Minibinder design against ribosomal protein uL6

The binder covers a surface of the large ribosomal subunit protein uL6, from the Parcubacteria group, that runs from a helix bearing several leucines, across a strand edge and its neighboring loops, to the start of another helix. The 69-residue starting design meets it mainly with its first two helices. Structures and binding outcomes alike are computed estimates, and nothing here is measured.

Target: MSRIGKQPVIIPPDVDVEIKETFVIVKGTKGEISVAIPKLVKITKQDNAITVQVENPENHLERSLWGTIQRLLGNAITGVTNGFTKKLLISGVGYRAQMKDKTLVLEVGFTHPLEFAPQEGVTVTVEGTNIILVSGIDKQRVGALASRIRAAKKPEPYKGKGIAYEGEKIQRKAGKQAAGATK

Starting binder: MTKEEAAILLEQFISIAKEEGLSESYAERLVDQFSEFAEKDANAKEALKYFKKYVKTGDDSFLEDFANQ

The predicted pose of the binder on its target:
């Protein structure tokens, strides 16, 4: 059956997968990640694939467990082989980013610069003064840190000053106060 | 998901935490993983609150109350 619960997760040749009682360790060239495995979910490993199974695929919770665990295992494999990267862009006169050792320092119009301490498993780099790259093997941690950095100075609606994801569409206002605008 | 399903999910994660022990780093990873279920589900969000309490206190007496509601 080609339903969600029966598709294998492919293990690339440079990835090692170790199945433990309550978690799976995924090891690759960039590091390792563990994925916790609920008892309702069974994991089996063949030569180059992981199969995620549940007893009752028609049960809503068990289908959700299957889908989420399969996605987390796939993300783990991608993370330890290629990694994940989010790119943030700073716009605005006088706004800039720099690295102070491993700490990200943002000058975005506040009295004090904002500092983001290093997080385990996530690397931040700055290109020029206005490009911030957030990288790591853990998709969720990379996304969470990138989101926190953007939230430090969300793009304002009139001139677009602030921090935005690469390719993010910034809604602009023509000087009229719209209901619900709070950025 | 239903509240009963969210209670089962909570029990699943508490069971993992009991078997592995709770270092601060491992507890954080379990909370992150639980959060994947709670993104757009009110019952799972409520269950996540109980799981967070468990990882902070080690007290799982709330599990029976949540599961029986």
């Amino acid at each position: 059956m080609s339903r969600i619960g029966k598709q294998p997760v492919i293990i690339p040749p440079d990835v090692d997968v170790e199945i433990k009682e309550t978690f799976v360790i995924v090891k690759g060239t960039k590091g390792e990640i563990s994925v916790a495995i609920p008892k309702l979910v069974k994991i089996t490993k063949q030569d180059n694939a992981i199969t995620v199974q549940v007893e009752n695929p028609e049960n809503h919770l068990e289908r959700s467990l299957w889908g989420t665990i399969q996605r987390l295992l796939g993300n783990a494999i991608t993370g330890v082989t290629n990694g994940f990267t989010k790119k943030l862009l700073i716009s605005g006169v006088g706004y800039r980013a720099q690295m102070k050792d491993k700490t990200l320092v943002l000058e975005v119009g506040f009295t004090h610069p904002l500092e983001f301490a290093p997080q385990e498993g996530v690397t931040v780099t700055v290109e020029g003064t206005n490009i911030i790259l957030v990288s790591g093997i853990d998709k969720q941690r990379v996304g969470a840190l990138a989101s926190r950095i953007r939230a430090a100075k969300k793009p304002e609606p009139y001139k677009g000053k602030g921090i935005a994801y690469e390719g993010e569409k910034i809604q602009r206002k023509a000087g009229k106060q719209a209901a619900g605008a709070t950025k | 998901m239903t509240k009963e399903e969210a209670a089962i999910l909570l029990e699943q994660f508490i069971s993992i935490a009991k078997e592995e022990g709770l270092s601060e780093s491992y507890a954080e990873r379990l909370v992150d993983q639980f959060s994947e279920f709670a993104e757009k589900d009110a019952n799972a969000k409520e269950a996540l609150k109980y799981f967070k309490k468990y990882v902070k206190t080690g007290d799982d007496s709330f599990l029976e109350d949540f599961a029986n509601q």

Each step makes replacements in the binder and is compared with the reference, the best design up to that point.

Step 1. For this binder, E5V/Q33F is predicted to hinder binding severely. In the reference, Glu5 hydrogen-bonds to target His60, while Gln33 hydrogen-bonds to the backbone of target Ala36 and lies against target Leu72. Neither new side chain can make such bonds. The variant has no reliable placement on the target, so the cost cannot be divided between them.

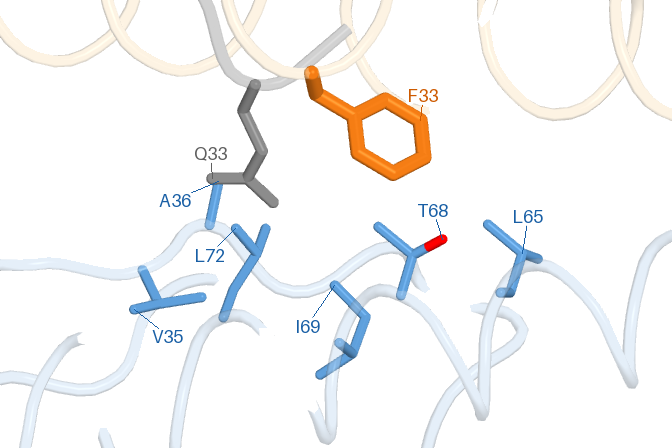
Q33F overlaid on the reference pose near target Ala36, Thr68 and Leu72, with the old side chain gray, the new one orange and target residues blue. Dashes in these pictures mark polar contacts in a single prediction; some don't hold up in repeat predictions, and the text doesn't count them.

Step 2. Following I16D/E20Y, the target is expected to be bound far more weakly. Ile16 rests against target Thr22, Ala36 and Pro38, and Glu20 hydrogen-bonds to that threonine. The variant's position is uncertain, but aspartate would put a charge on a largely nonpolar patch, and tyrosine may be too bulky to keep the bond.

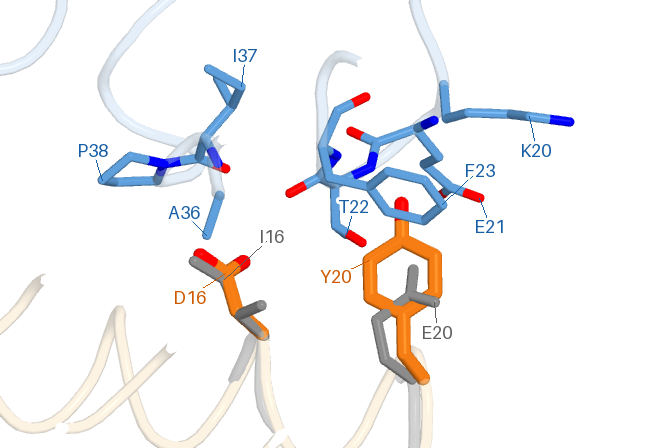
I16D/E20Y overlaid on the reference pose near target Thr22, Phe23, Ala36 and Pro38.

Step 3. I8K/F13L is predicted to weaken binding greatly. Ile8 covers target Leu61, whereas Phe13 only grazes target Pro38. No dependable complex emerges. Lysine may be a poor partner for the leucine, or losing the aromatic ring may disturb the binder's own packing.

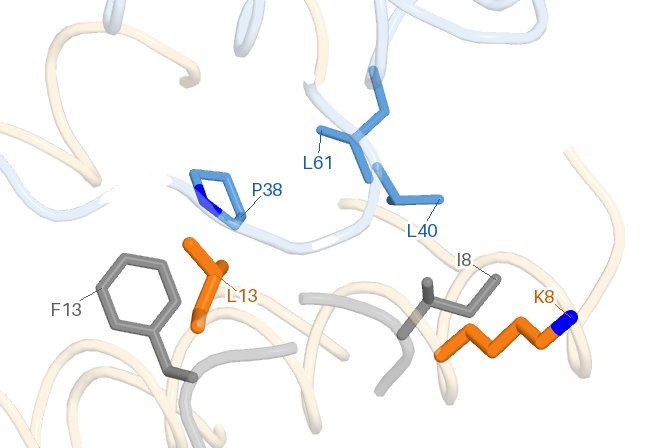
I8K/F13L with target Pro38, Leu40 and Leu61.

Step 4. The M1R/L9H variant's predicted affinity decreases. Met1 leans on target Leu61, and Leu9 lies at the fringe of target Leu61 and Leu65. The new contacts cannot be read with confidence, though both replacements bring polar groups to a hydrophobic surface.

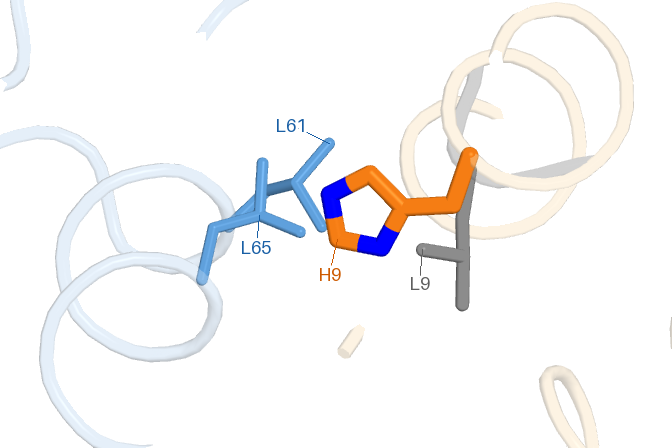
L9H overlaid on the reference pose beside target Leu61 and Leu65.

Step 5. E20N/D32L helps predicted binding greatly and becomes the reference. Asn20 keeps the hydrogen bond to target Thr22 and the contact with target Phe23, while removing a negative charge near target Glu21. Leu32 retains the backbone hydrogen bond to target Gln140 and adds packing against that residue and target Arg141, whose side chains both have nonpolar stems. Binder Glu36 also gains a hydrogen bond to Gln140. Either replacement could account for the gain.

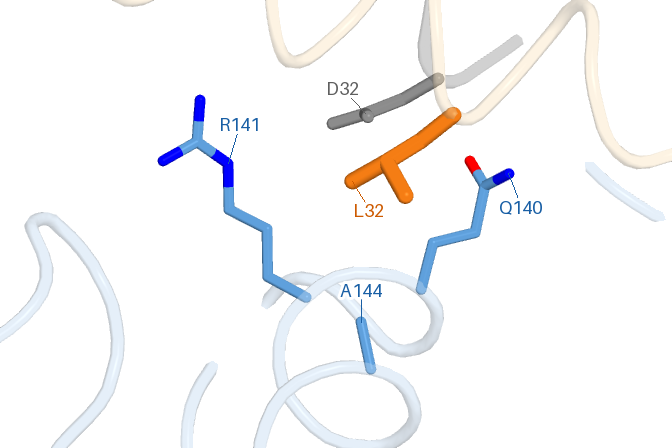
D32L with target Gln140, Arg141 and Ala144.

Step 6. After L9H/E28D, modelled binding is far weaker than for the reference. Glu28 forms a salt bridge with target Arg141, which the shorter aspartate may fail to reach. The variant finds no convincing pose. His9 now appears in two weaker designs, which casts suspicion on it without isolating its effect.

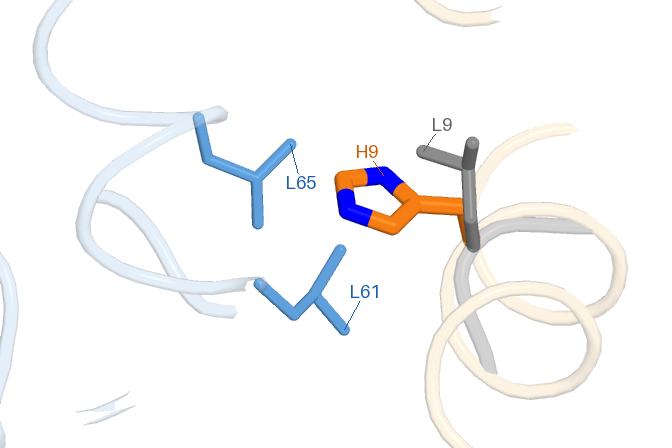
L9H overlaid on the reference pose, with target Leu61 and Leu65.

Step 7. E5D/S15D is predicted to leave binding about unchanged, and the reference stays. Asp5 touches target Leu61 as Glu5 does. Ser15 hydrogen-bonds to target Lys39, but Asp15 only brushes it despite their opposite charges. That exposed hydrogen bond appears dispensable.

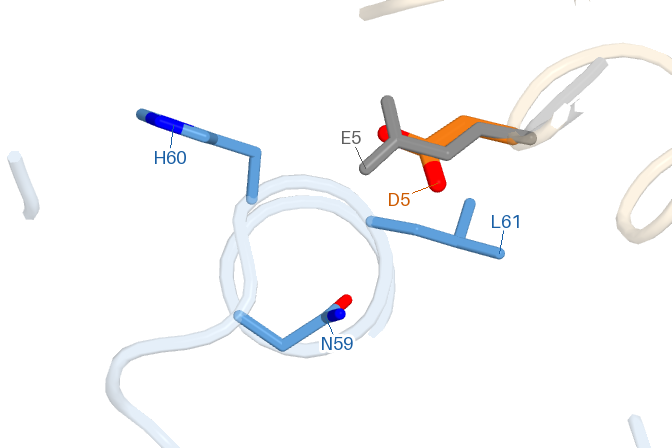
E5D with target Asn59, His60 and Leu61.

Step 8. The F13Y/Y26A variant's computed affinity increases, making it the reference. Tyr13 settles against target Pro38, turning a marginal contact into the ring-on-proline packing that aromatic residues often favor. Ala26 gives up only a faint touch on target Ser34. Nearby, binder Ile16 shifts from target Thr22 to Phe23. The proline contact is a plausible cause, but the two replacements are not tested apart.

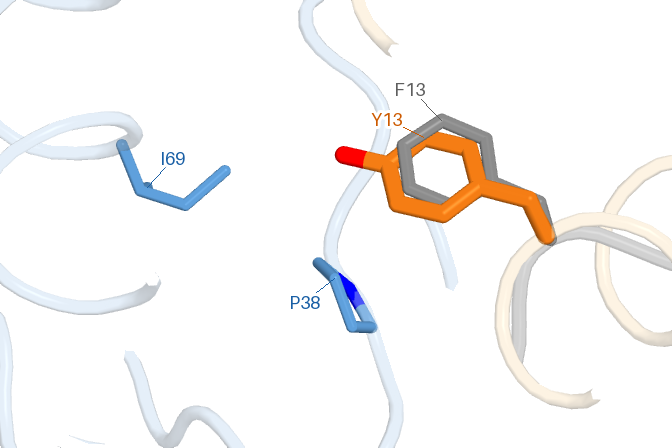
F13Y with target Pro38 and Ile69.

Step 9. For this binder, M1Q/S25K is neutral in the prediction and is not kept. Residue 1 moves from target Leu61 to His60. Ser25 hydrogen-bonds to target Glu120 and Arg141, while Lys25 makes a salt bridge with Glu120 instead. These exchanges may simply balance out.

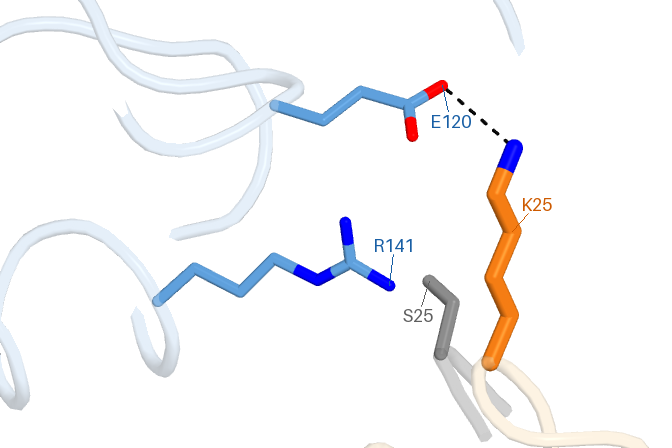
S25K with target Glu120 and Arg141.

Step 10. Following Q12Y/I16W/Q33D, the target is expected to be bound much less well. Gln12 lies along target Pro38, Lys39 and Leu40, hydrogen-bonding to the backbone of the last two, and Ile16 fits against target Phe23 and Ala36. Two large rings may crowd this area, while Asp33 would bring a charge toward target Leu72. With no trustworthy pose, all three remain suspects.

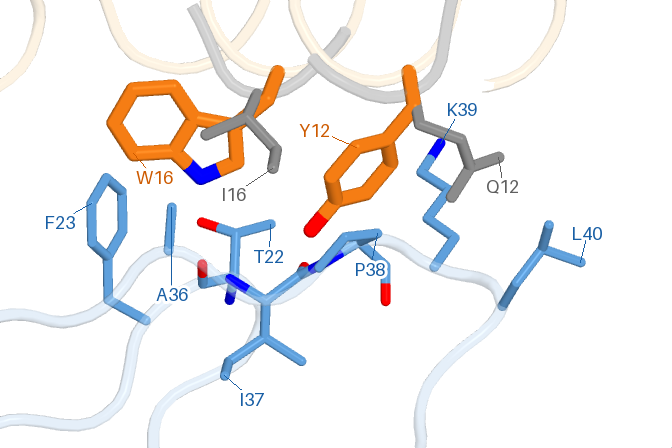
Q12Y/I16W overlaid on the reference pose near target Phe23, Ala36, Pro38 and Leu40.

Step 11. Q12N/E36D is predicted to weaken binding sharply. Each replacement keeps its functional group but removes one methylene. Glu36 reaches across target Thr68 and Leu72, makes a salt bridge with target Arg71 and hydrogen-bonds to target Gln140. The variant cannot be placed reliably, suggesting that reach matters at one or both positions.

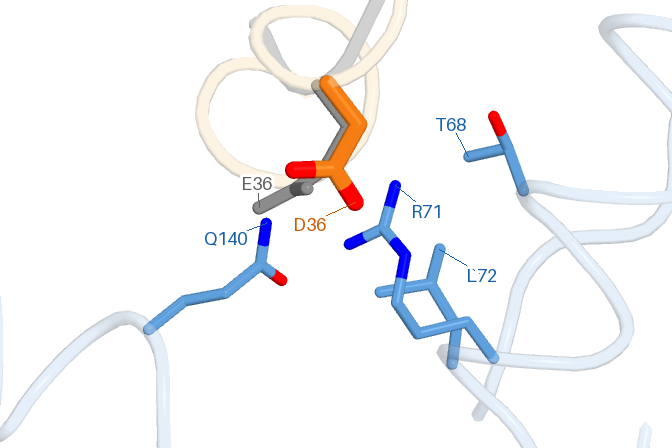
E36D overlaid on the reference pose near target Thr68, Arg71, Leu72 and Gln140.

Step 12. The Q33N/E36D variant's predicted affinity falls steeply. Its binding mode is also unresolved. Asn33 may stop short of the target Ala36 backbone that Gln33 bonds to, and both shortened side chains offer less cover for target Leu72. Asp36 is shared with the previous step and could explain both losses, although it is never tried alone.

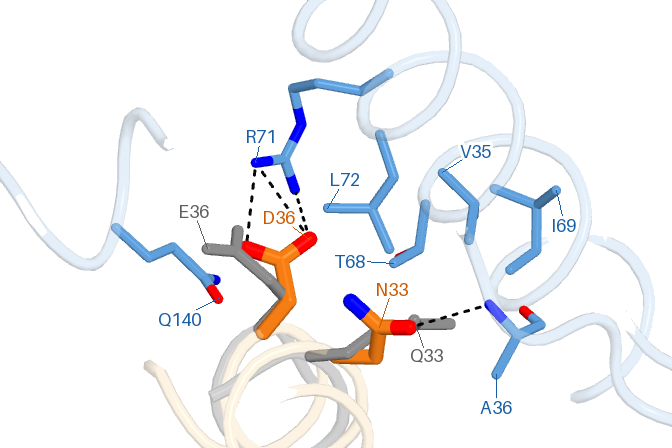
Q33N/E36D with target Ala36, Thr68, Arg71, Leu72 and Gln140.

Step 13. E19W/S25V hinders predicted binding severely. Glu19 sits near the like charge of target Glu21 but forms a salt bridge with target Lys39, which tryptophan cannot do. Valine lacks the hydroxyl of Ser25, yet lysine is tolerated there in step 9, so the bulk of Trp19 or valine's poor fit in a helix may matter more. No credible pose settles the question.

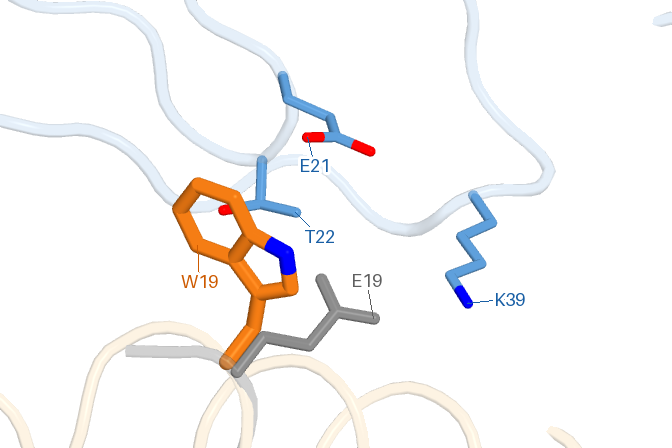
E19W overlaid on the reference pose near target Glu21, Thr22 and Lys39.

Step 14. With Q12M/S25K/A26I, the target is expected to be bound better, and the variant becomes the reference. Met12 gives up glutamine's backbone hydrogen bonds but keeps contact with target Pro38 and Leu40 and extends to target Leu65. A long, flexible, nonpolar chain plausibly suits this patch better than a short amide or a rigid ring. Neither Lys25 nor Ile26 contacts the target consistently. Elsewhere, binder Arg29 gains a hydrogen bond to target Gln140, while binder Leu9 and Leu32 lose contact with target Leu61 and Arg141, respectively. Met12 is the most visible explanation, but the gain belongs to the trio.

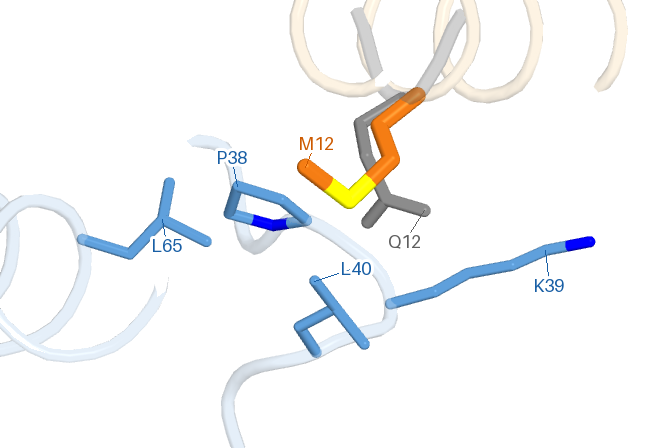
Q12M with target Pro38, Lys39, Leu40 and Leu65.

Step 15. I8M/F51L is predicted to leave binding essentially as it is, and is not carried forward. Met8 covers target Leu61 as Ile8 does, and residue 51 stays off the interface in both forms. Binder Leu9 picks up contacts with target Leu61 and Leu65 without evident benefit. Position 8 seems to accept more than one hydrophobic shape.

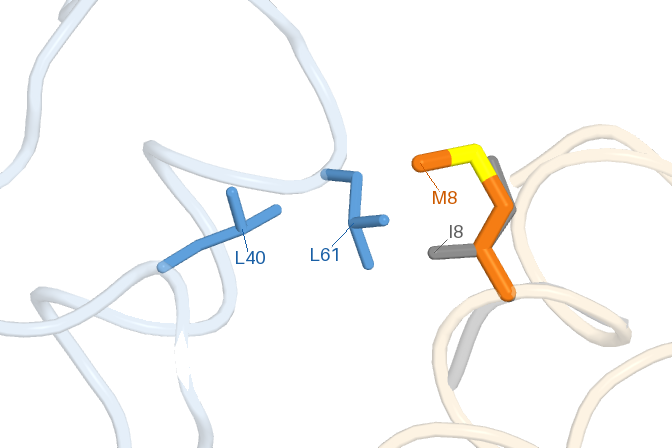
I8M with target Leu40 and Leu61.

The best design overall comes from step 14 and differs from the start by Q12M/F13Y/E20N/S25K/Y26I/D32L. Its interface is modelled with confidence, and its predicted binding is far better than the starting design's.

Final binder: MTKEEAAILLEMYISIAKENGLSEKIAERLVLQFSEFAEKDANAKEALKYFKKYVKTGDDSFLEDFANQ

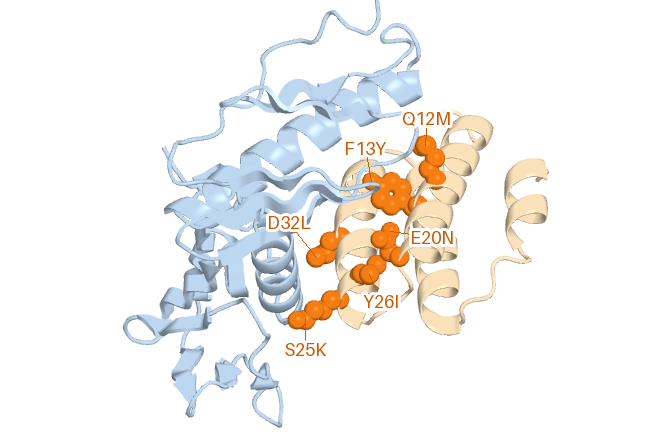
The final complex, with the target pale blue, the binder pale orange and side chains that differ from the start as orange spheres.

On the binder's first helix, the predictions favor nonpolar cover for the target's hydrophobic patches: isoleucine or methionine at 8 against Leu61, methionine at 12 against Pro38, Leu40 and Leu65, tyrosine at 13 on Pro38, and isoleucine at 16 against Phe23 and Ala36. Asparagine at 20 supplies an uncharged hydrogen bond to target Thr22.

On the second helix, they favor polar side chains with reach. Gln33 bonds to the target's Ala36 backbone, Glu36 pairs with target Arg71, Glu28 with target Arg141, and Arg29 with target Asp138. Binder Leu32 adds packing on target Gln140, and binder Phe37 on target Leu65 and Thr68.

Peripheral positions 1, 5, 15 and 25 tolerate some polar substitutions. Because replacements always come in groups, the cautions are inferences, but the predictions argue against charge at 8 or 16, histidine at 9, large rings at 12, 16, 19, 20 or 33, and shorter side chains at 12, 28, 33 or 36.